Fitting a Minibinder to a Clostridial PTS IIA Component

A surface that mixes oily and charged side chains poses a double problem. Burying nonpolar groups is favorable, but burying a charge is costly unless a partner replaces the water it loses. The N-acetylgalactosamine-specific IIA component of a Clostridium phosphotransferase system (PTS) presents such a surface, with leucine, isoleucine and phenylalanine close to glutamate, arginine and lysine. All structures and binding effects described here come from calculation, not experiment.

The target sequence, which may be one domain of the protein, is: MIGIILVGHGSFASGLESSVKLIAGEQKNFISIDFIQQLTGEMLEDEIKKALNELKNCDSLIIFTDILGGTPFNTAAKYVNDRVKLITGTNLSMVIEAALFRGMNRDLNEIVKGTMNSGREQIREFTIKATIDEDF

The starting binder, 92 residues long, is: HHYDPNKKLTIEEFREKVEEAAKKLDPETRKKLLKALDEAVEVAKELSEMSGEEKFPVGSLAFLLDKYFRNYVDDRDEQSYVIYKAYQKMQQ

Co-folded model of the target and the binder:
């Protein structure tokens, strides 16, 4: 099983988790950590260590962070290895892809690739001008 | 007035709504959407077997449909418009 950890500034992680629950349903092996103003980087690292321990029975993990180079990212990067992947610049579509497909496909690298692809492909400007044959 | 952000569909309802939306498309685009629908339905069936759930949030079904429809169209504006129309139908 692939475990998921979300870490971000403010309510980024808990906010995304709330949307994931509505869109993809309740999630097991899925932990959100909010880096709120009152936390130090050391306290954040303790929360990440707790999440890693809670998910120790997962075969592998994906850690999602909000922005490159922020404290969540820099802290999570310490734990990256062959079984723990770190993805940053996270949007909701990336997390939905991982949540829906992690139980079907146990290849961590394929999930990471699909996750990033879904995130990119959902970033679109919507326009009204259709090229589809419809009655107007 | 009838928007339900938590609206859920069975797989049969999902198929029916997308097929209804597809009737307004040109024959080539309709064929592509129905192929994507078949793929999305297979994933939804597997999710149902894993979870025991028989109804799915419309958002997850639209996400799956969009994911597979992308493989059949090169125009992102066309992709987005078709999925938007399908989503509207699923919300009815």
């Amino acid at each position: 099983m692939i475990g998921i950890i979300l870490v971000g500034h403010g309510s980024f992680a808990s906010g995304l988790e709330s949307s994931v629950k509505l869109i993809a349903g309740e999630q097991k092996n899925f932990i959100s950590i909010d880096f709120i103003q009152q936390l130090t980087g050391e306290m954040l690292e303790d929360e990440i260590k707790k999440a890693l321990n809670e998910l120790k029975n997962c075969d592998s993990l994906i850690i999602f962070t909000d922005i490159l180079g922020g404290t969540p990212f820099n802290t999570a990067a310490k734990y990256v290895n062959d079984r723990v992947k770190l993805i940053t610049g996270t949007n909701l579509s990336m997390v939905i892809e991982a949540a829906l497909f992690r139980g079907m496909n146990r290849d961590l690298n394929e999930i990471v690739k699909g996750t990033m692809n879904s995130g990119r492909e959902q970033i679109r400007e919507f326009t009204i001008k259709a090229t589809i044959d419809e009655d107007f | 007035h009838h928007y339900d952000p938590n609206k859920k569909l069975t797989i049969e309802e999902f198929r029916e709504k997308v097929e209804e939306a597809a009737k307004k498309l040109d024959p080539e685009t309709r064929k592509k959407l129905l192929k994507a629908l078949d793929e999305a339905v297979e994933v939804a069936k597997e999710l149902s077997e894993m979870s025991g759930e028989e109804k799915f949030p419309v958002g997850s079904l639209a996400f799956l449909l969009d994911k597979y429809f992308r493989n059949y169209v090169d125009d992102r504006d066309e992709q987005s418009y078709v999925i938007y129309k399908a989503y509207q139908k699923m919300q009815q």

In the starting model, binder helix 2 lies against target Leu100, Phe101, Gly103 and Met104. Helix 3 reaches from target Ile23 across Glu97 to Gln122 and Arg124, and helix 4 follows the target loop bearing Phe126 and Ile132. Every edit changes a binder residue. Each design is built from and compared with the template, the best binder so far, which at first is the starting sequence.

The first design carries Asn6Glu + Glu78Met + Val82Thr, and its predicted affinity is essentially unaltered. Asn6, in a loop, only grazes target Leu22, and Glu78, in helix 4, only grazes target Ile132. Neither replacement holds a contact, and position 82 has none before or after. These residues seem too peripheral for the changes to matter.

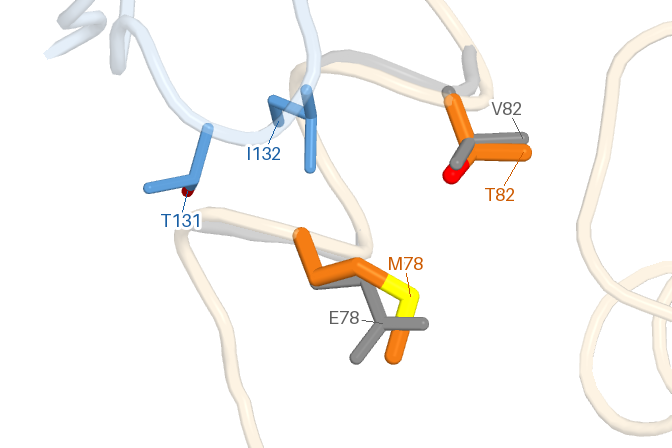
Val82Thr and Glu78Met near target Thr131 and Ile132, with old side chains gray, new ones orange and target residues blue, as in all close-ups. Only one of the repeated predictions is pictured each time, with dashes for its possible hydrogen bonds; a bond that most other predictions lack is treated as absent in the text.

The binder bearing Arg70Leu + Val82Glu is predicted to engage the target less tightly than the template does. Arg70, in helix 3, rests against target Glu121, whereas the shorter, uncharged leucine only brushes it. The binder also shifts, losing contacts with target Ile23, Leu100 and Gly103 while finding others. Position 82 still makes no contact, so arginine is the likelier loss, although the edits are not separated.

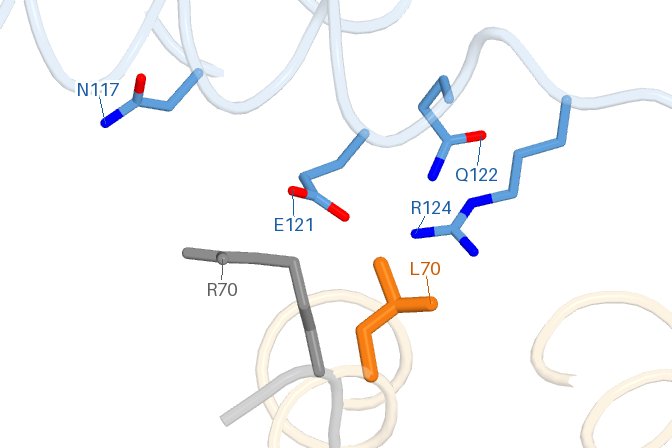
Arg70Leu beside target Asn117, Glu121, Gln122 and Arg124.

Leu25Phe + Asp77Ser makes no clear difference to computed binding. Phe25, in a binder loop, reaches target Ile132, but binder Tyr81 loses its contact with that residue. In helix 4, Ser77 donates or accepts a hydrogen bond at target Thr127, which aspartate had scarcely reached. The gains and the loss may cancel.

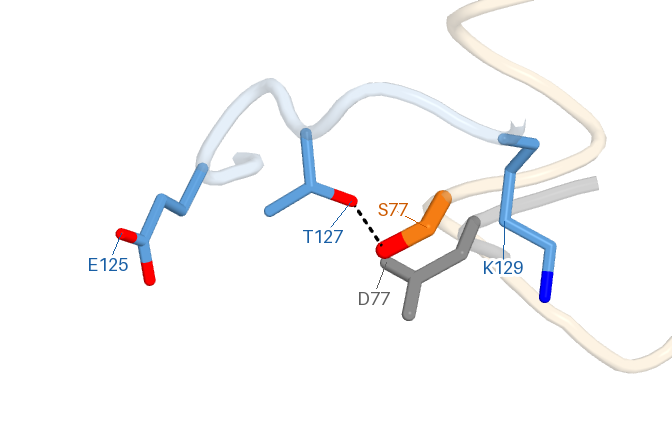
Asp77Ser beside target Glu125, Thr127 and Lys129.

In the calculations, Phe63Leu + Arg70Met appears to compromise binding severely. No reliable bound arrangement emerges. In the template, Phe63 of helix 3 lies among target Ser93, Ile96, Glu97, Leu100 and Gln122, and leucine probably cannot cover that space as a broad ring does. Methionine also removes the positive charge near target Glu121, so either edit may contribute.

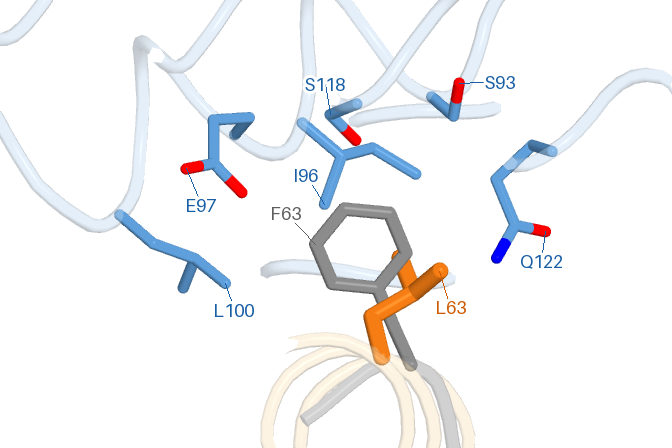
Phe63Leu amid target Ser93, Ile96, Glu97, Leu100, Ser118 and Gln122.

With Arg76Asn, predicted affinity falls. Arg76, in helix 4, forms a salt bridge with target Glu121. Asparagine is short and neutral, and settles against target Arg124 instead. Since this edit stands alone, it suggests that the charge pair is worth more than the contact that replaces it.

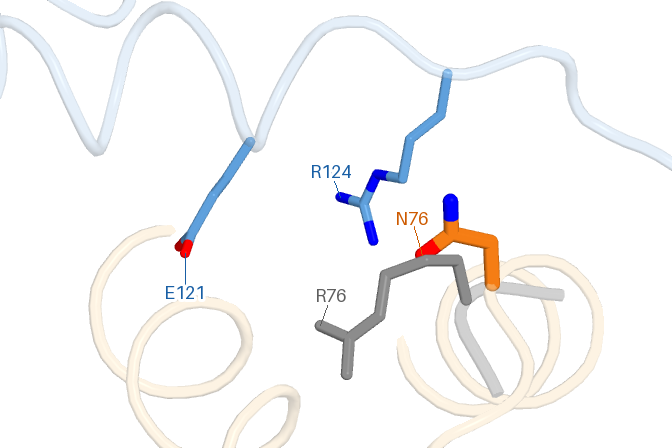
Arg76Asn beside target Glu121 and Arg124.

The binder bearing Asp66Arg is expected to hold the target less tightly than the template does. Asp66, in helix 3, hydrogen-bonds to target Gln122 and forms a salt bridge with target Arg124. The edited binder cannot be placed with confidence, plausibly because a long cation now occupies a position suited to a small anion.

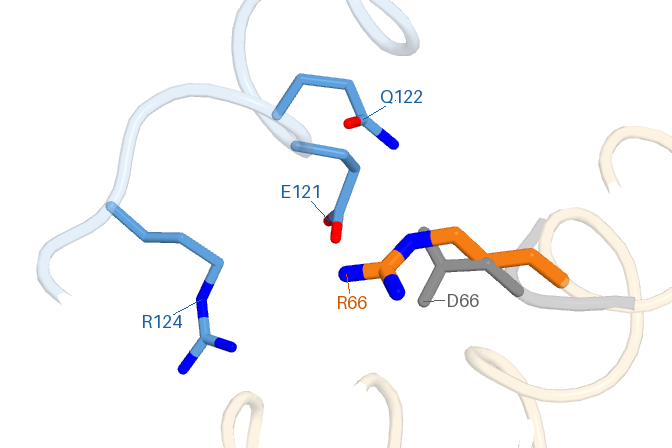
Asp66Arg beside target Glu121, Gln122 and Arg124.

Met50Pro + Gln79Asp + Val82Ile makes modelled binding weaker. Asp79, in helix 4, turns a faint contact with target Arg124 into a salt bridge, although binder Arg70 and Arg76 now also lie near that positive charge. Ile82 makes no contact. Pro50 loses methionine's contact with target Gly103 and, lacking a backbone NH, may disturb helix 2. Whatever the cause, an added salt bridge does not ensure a net gain.

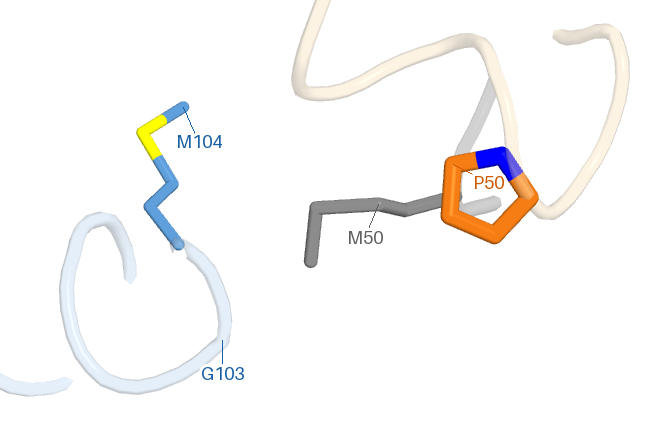
Met50Pro beside target Gly103 and Met104.

By computation, Phe63Ser appears to weaken binding drastically, and the complex has no dependable geometry. Serine is small and polar, and cannot replace the ring's contacts with target Ile96, Leu100 and their neighbors. Here the change at position 63 is isolated, supporting the inference that this phenylalanine anchors the interface.

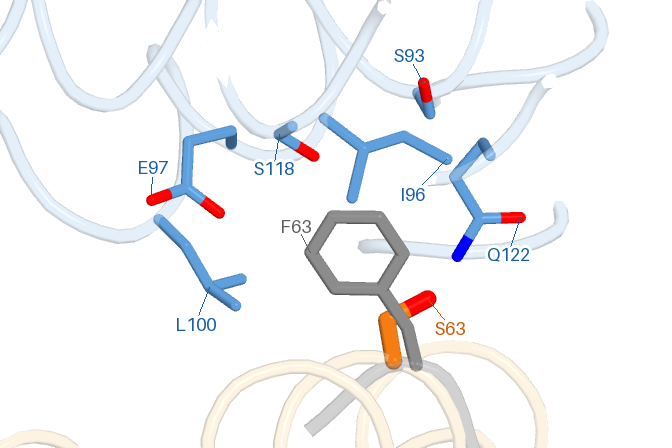
Phe63Ser amid target Ser93, Ile96, Glu97, Leu100, Ser118 and Gln122.

Predicted affinity for Val43Leu is reduced. Val43, in helix 2, fits against target Phe101 and Met104. Leucine is also nonpolar, but it is longer and branches farther from the backbone. The space may be too snug for it, although the model is too uncertain to show a clash.

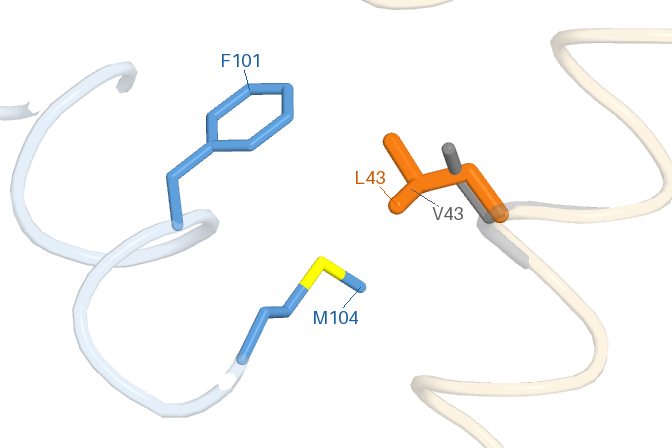
Val43Leu beside target Phe101 and Met104.

The binder bearing Lys24Asn + Met50Gln + Glu78Leu is predicted to bind about as tightly as the template. Gln50 exchanges methionine's packing against target Gly103 for a hydrogen bond to its backbone, apparently an even trade. Asn24, in helix 1, gains only a glancing contact with target Asp135, and Leu78 gives up a similarly faint one with target Ile132.

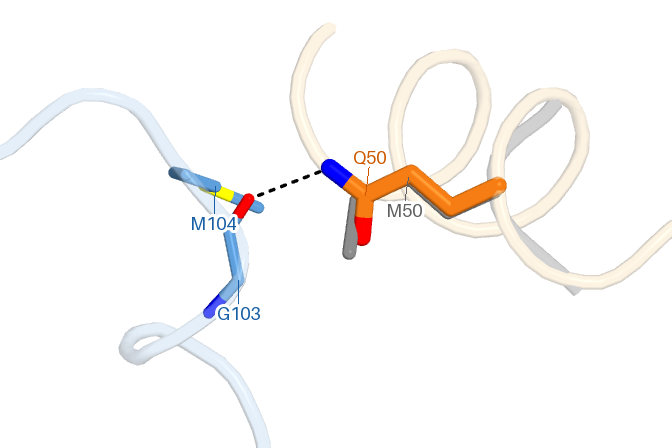
Met50Gln beside target Gly103 and Met104.

Lys89Tyr leaves computed binding much as it was. Neither side chain at this helix 4 position holds a contact with the target. A few contacts appear elsewhere, including a hydrogen bond from binder Tyr81 to target Asp133, but bring no evident benefit.

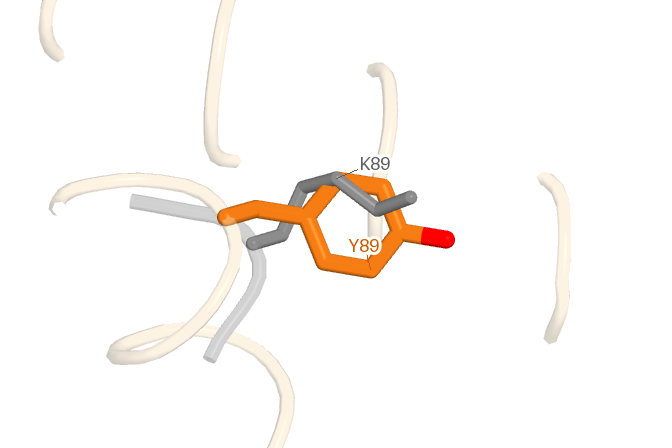
Lys89Tyr, with no target residue close enough to be drawn.

In the models, Ser60Ile + Ser80Tyr + Tyr81Asn appears to damage binding greatly, leaving no credible docking. In the template, Ser60 of helix 3 touches target Ile23. In helix 4, Ser80 hydrogen-bonds to target Arg124 and lies against target Phe126, while Tyr81 covers target Ile132. Enlarging the serines may crowd the interface and shrinking the tyrosine may uncover it, but these effects cannot be told apart.

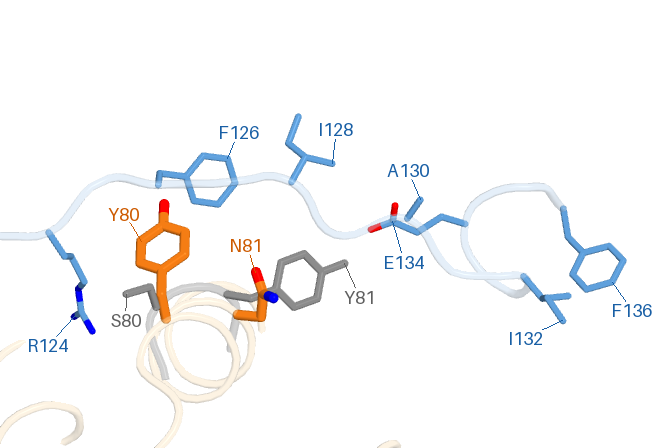
Tyr81Asn and Ser80Tyr near target Arg124, Phe126, Ile128, Ile132 and Phe136.

For Asp66Tyr, predicted affinity drops steeply, and the binder's position is again unresolved. Tyrosine can hydrogen-bond, but it offers target Arg124 no negative charge and needs much more room beside target Gln122. As with arginine here, both size and charge are probably unsuitable.

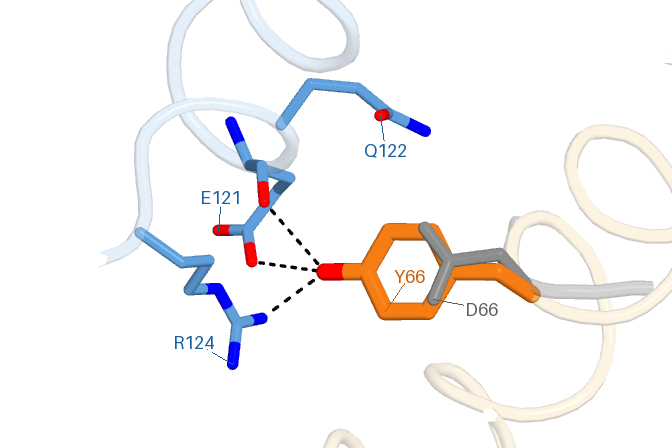
Asp66Tyr beside target Glu121, Gln122 and Arg124.

The binder bearing Gln79Leu is predicted to engage the target more tightly than the template does. Glutamine only skims target Arg124, whereas leucine settles against it. Arginine has a hydrocarbon stem as well as a charged tip, so a nonpolar neighbor can suit it, and leucine also favors a helix. Elsewhere, binder Arg70 gains a hydrogen bond to target Ser118, although it nears the like charge of Arg124. This design becomes the template.

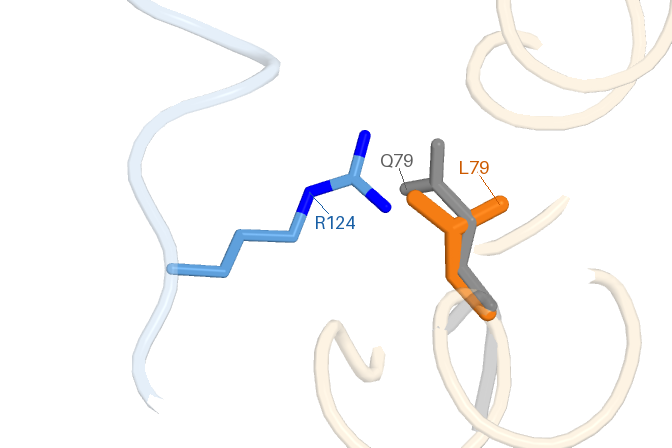
Gln79Leu beside target Arg124.

Asp66Glu makes modelled binding much weaker. Glutamate keeps the negative charge and the hydrogen bond to target Gln122, yet loses the salt bridge with target Arg124. Binder Phe63 also parts from target Gln122, and binder Tyr84 from target Phe126. One extra methylene seems to misplace the carboxylate. Together with the arginine and tyrosine results, this suggests that position 66 needs aspartate's length as well as its charge.

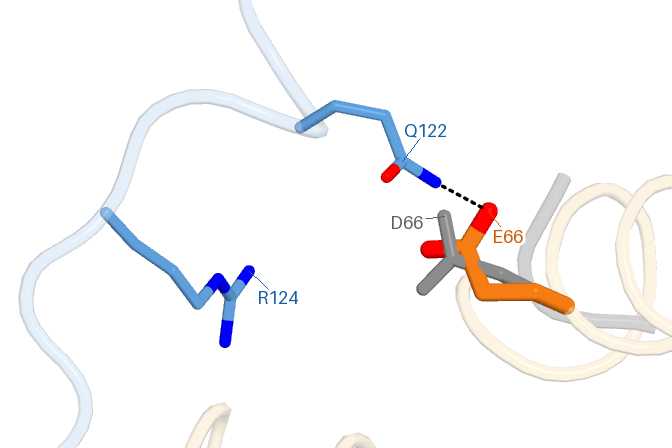
Asp66Glu beside target Gln122 and Arg124.

According to the calculations, Ser60Gln + Lys85Arg appears to strengthen binding. Gln60 keeps serine's contact with target Ile23, adds a hydrogen bond to that residue's backbone and reaches target Leu100. Arg85, in helix 4, lies against target Phe136 just as lysine does in the template. Binder Phe63 loses contact with target Gln122, and binder Asp77 loses a salt bridge with target Lys129. The new contacts point toward glutamine as the source of the gain, without isolating it. Both edits join the template.

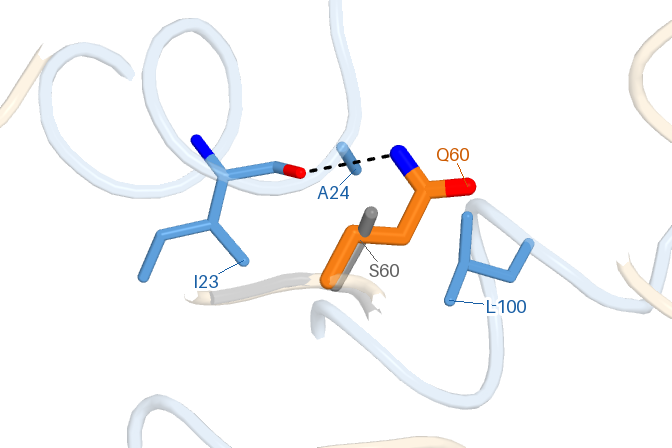
Ser60Gln beside target Ile23, Ala24 and Leu100.

Predicted affinity for Met50Arg + Phe56Leu is about unchanged. Arg50 still lies against target Gly103 and adds a hydrogen bond to its backbone, but gives up methionine's contact with target Met104. As with glutamine, a long, flexible side chain seems acceptable here. Position 56, in a loop, has no lasting target contact in either form. The template is retained.

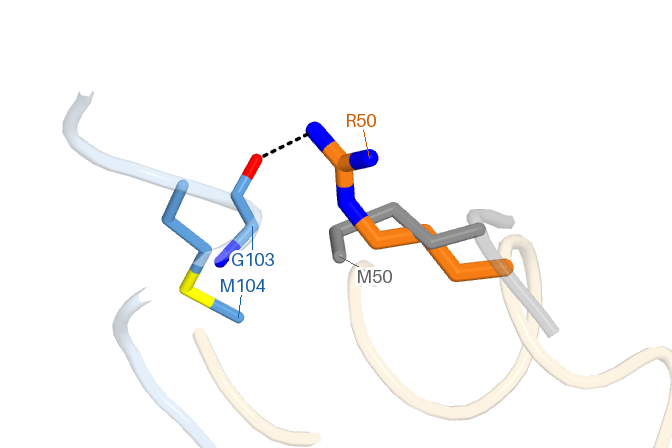
Met50Arg beside target Gly103 and Met104.

The binder bearing Glu78Leu is expected to hold the target about as tightly as the template does. Neither residue maintains a target contact, and the loss of a salt bridge between binder Asp75 and target Lys129 has no evident cost. This agrees with the earlier neutral designs that changed position 78, and the edit is not kept.

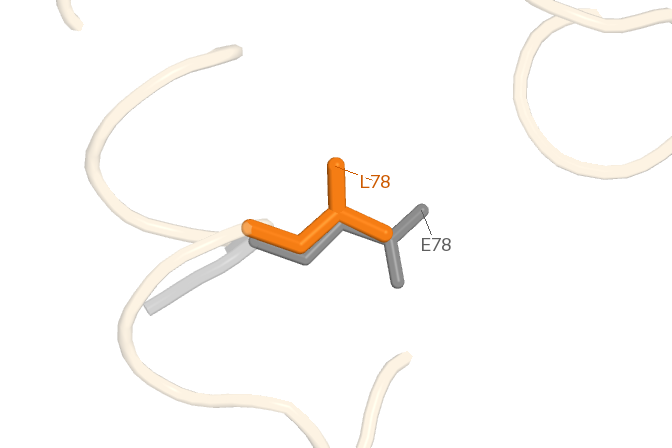
Glu78Leu, with no target residue close enough to be drawn.

Ala21Val + Phe56Leu + Gly59Ala makes predicted binding stronger. Val21, in helix 1, and Leu56 stay clear of the target, like the residues they replace. In helix 3, Ala59 brings a methyl group against target Ile23, which glycine hardly reaches, and alanine may also steady the helix. Binder Arg70 gains a hydrogen bond to target Asn117, while binder Tyr81 trades contacts with target Ile128 and Phe136 for a hydrogen bond to target Asp133. Alanine offers the most direct explanation, but is not tested alone. All three edits are carried forward.

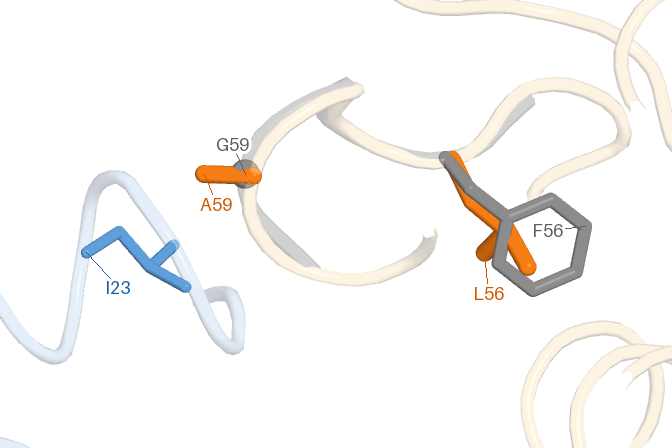
Gly59Ala and Phe56Leu, shown with target Ile23.

This design is the best overall. It carries Ala21Val + Phe56Leu + Gly59Ala + Ser60Gln + Gln79Leu + Lys85Arg, has a confidently modelled interface, and is predicted to bind far better than the starting binder.

Its sequence is: HHYDPNKKLTIEEFREKVEEVAKKLDPETRKKLLKALDEAVEVAKELSEMSGEEKLPVAQLAFLLDKYFRNYVDDRDELSYVIYRAYQKMQQ

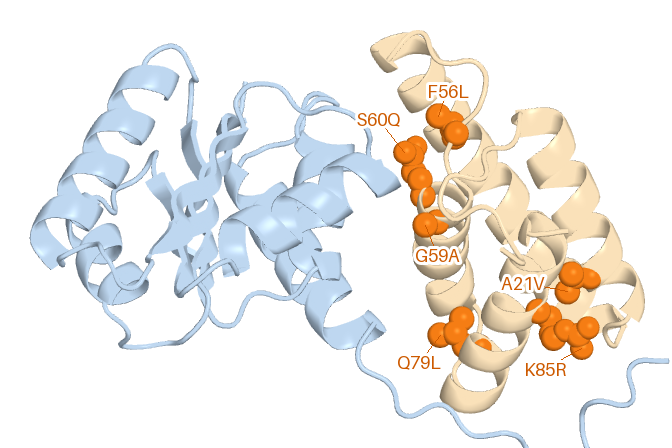
The whole final complex, with the target pale blue, the binder pale orange and side chains that differ from the start as orange spheres.

For this target, the predictions favor a closely fitted nonpolar center. Binder position 63 calls for phenylalanine against target Ile96 and Leu100, and position 43 for the compact valine against target Phe101 and Met104. Binder Leu47 and Leu64 adjoin these contacts but are untested. Near target Ile23, the favored designs have alanine at position 59 and glutamine at position 60, which combines packing with a backbone hydrogen bond, although each arrives with other edits.

At the polar border, the predictions favor aspartate at binder position 66 for target Gln122 and Arg124, arginine at 76 for target Glu121, and leucine at 79 alongside target Arg124. Binder Arg70, Ser80 and Tyr81 are prudent to keep, though the evidence comes only from combined edits. Position 50 accepts methionine, glutamine or arginine, and the changes at 78 and 89 matter little. The models argue against shrinking Phe63, enlarging Val43, removing the Arg76 charge, replacing Asp66 even with glutamate and, less certainly, putting proline in helix 2.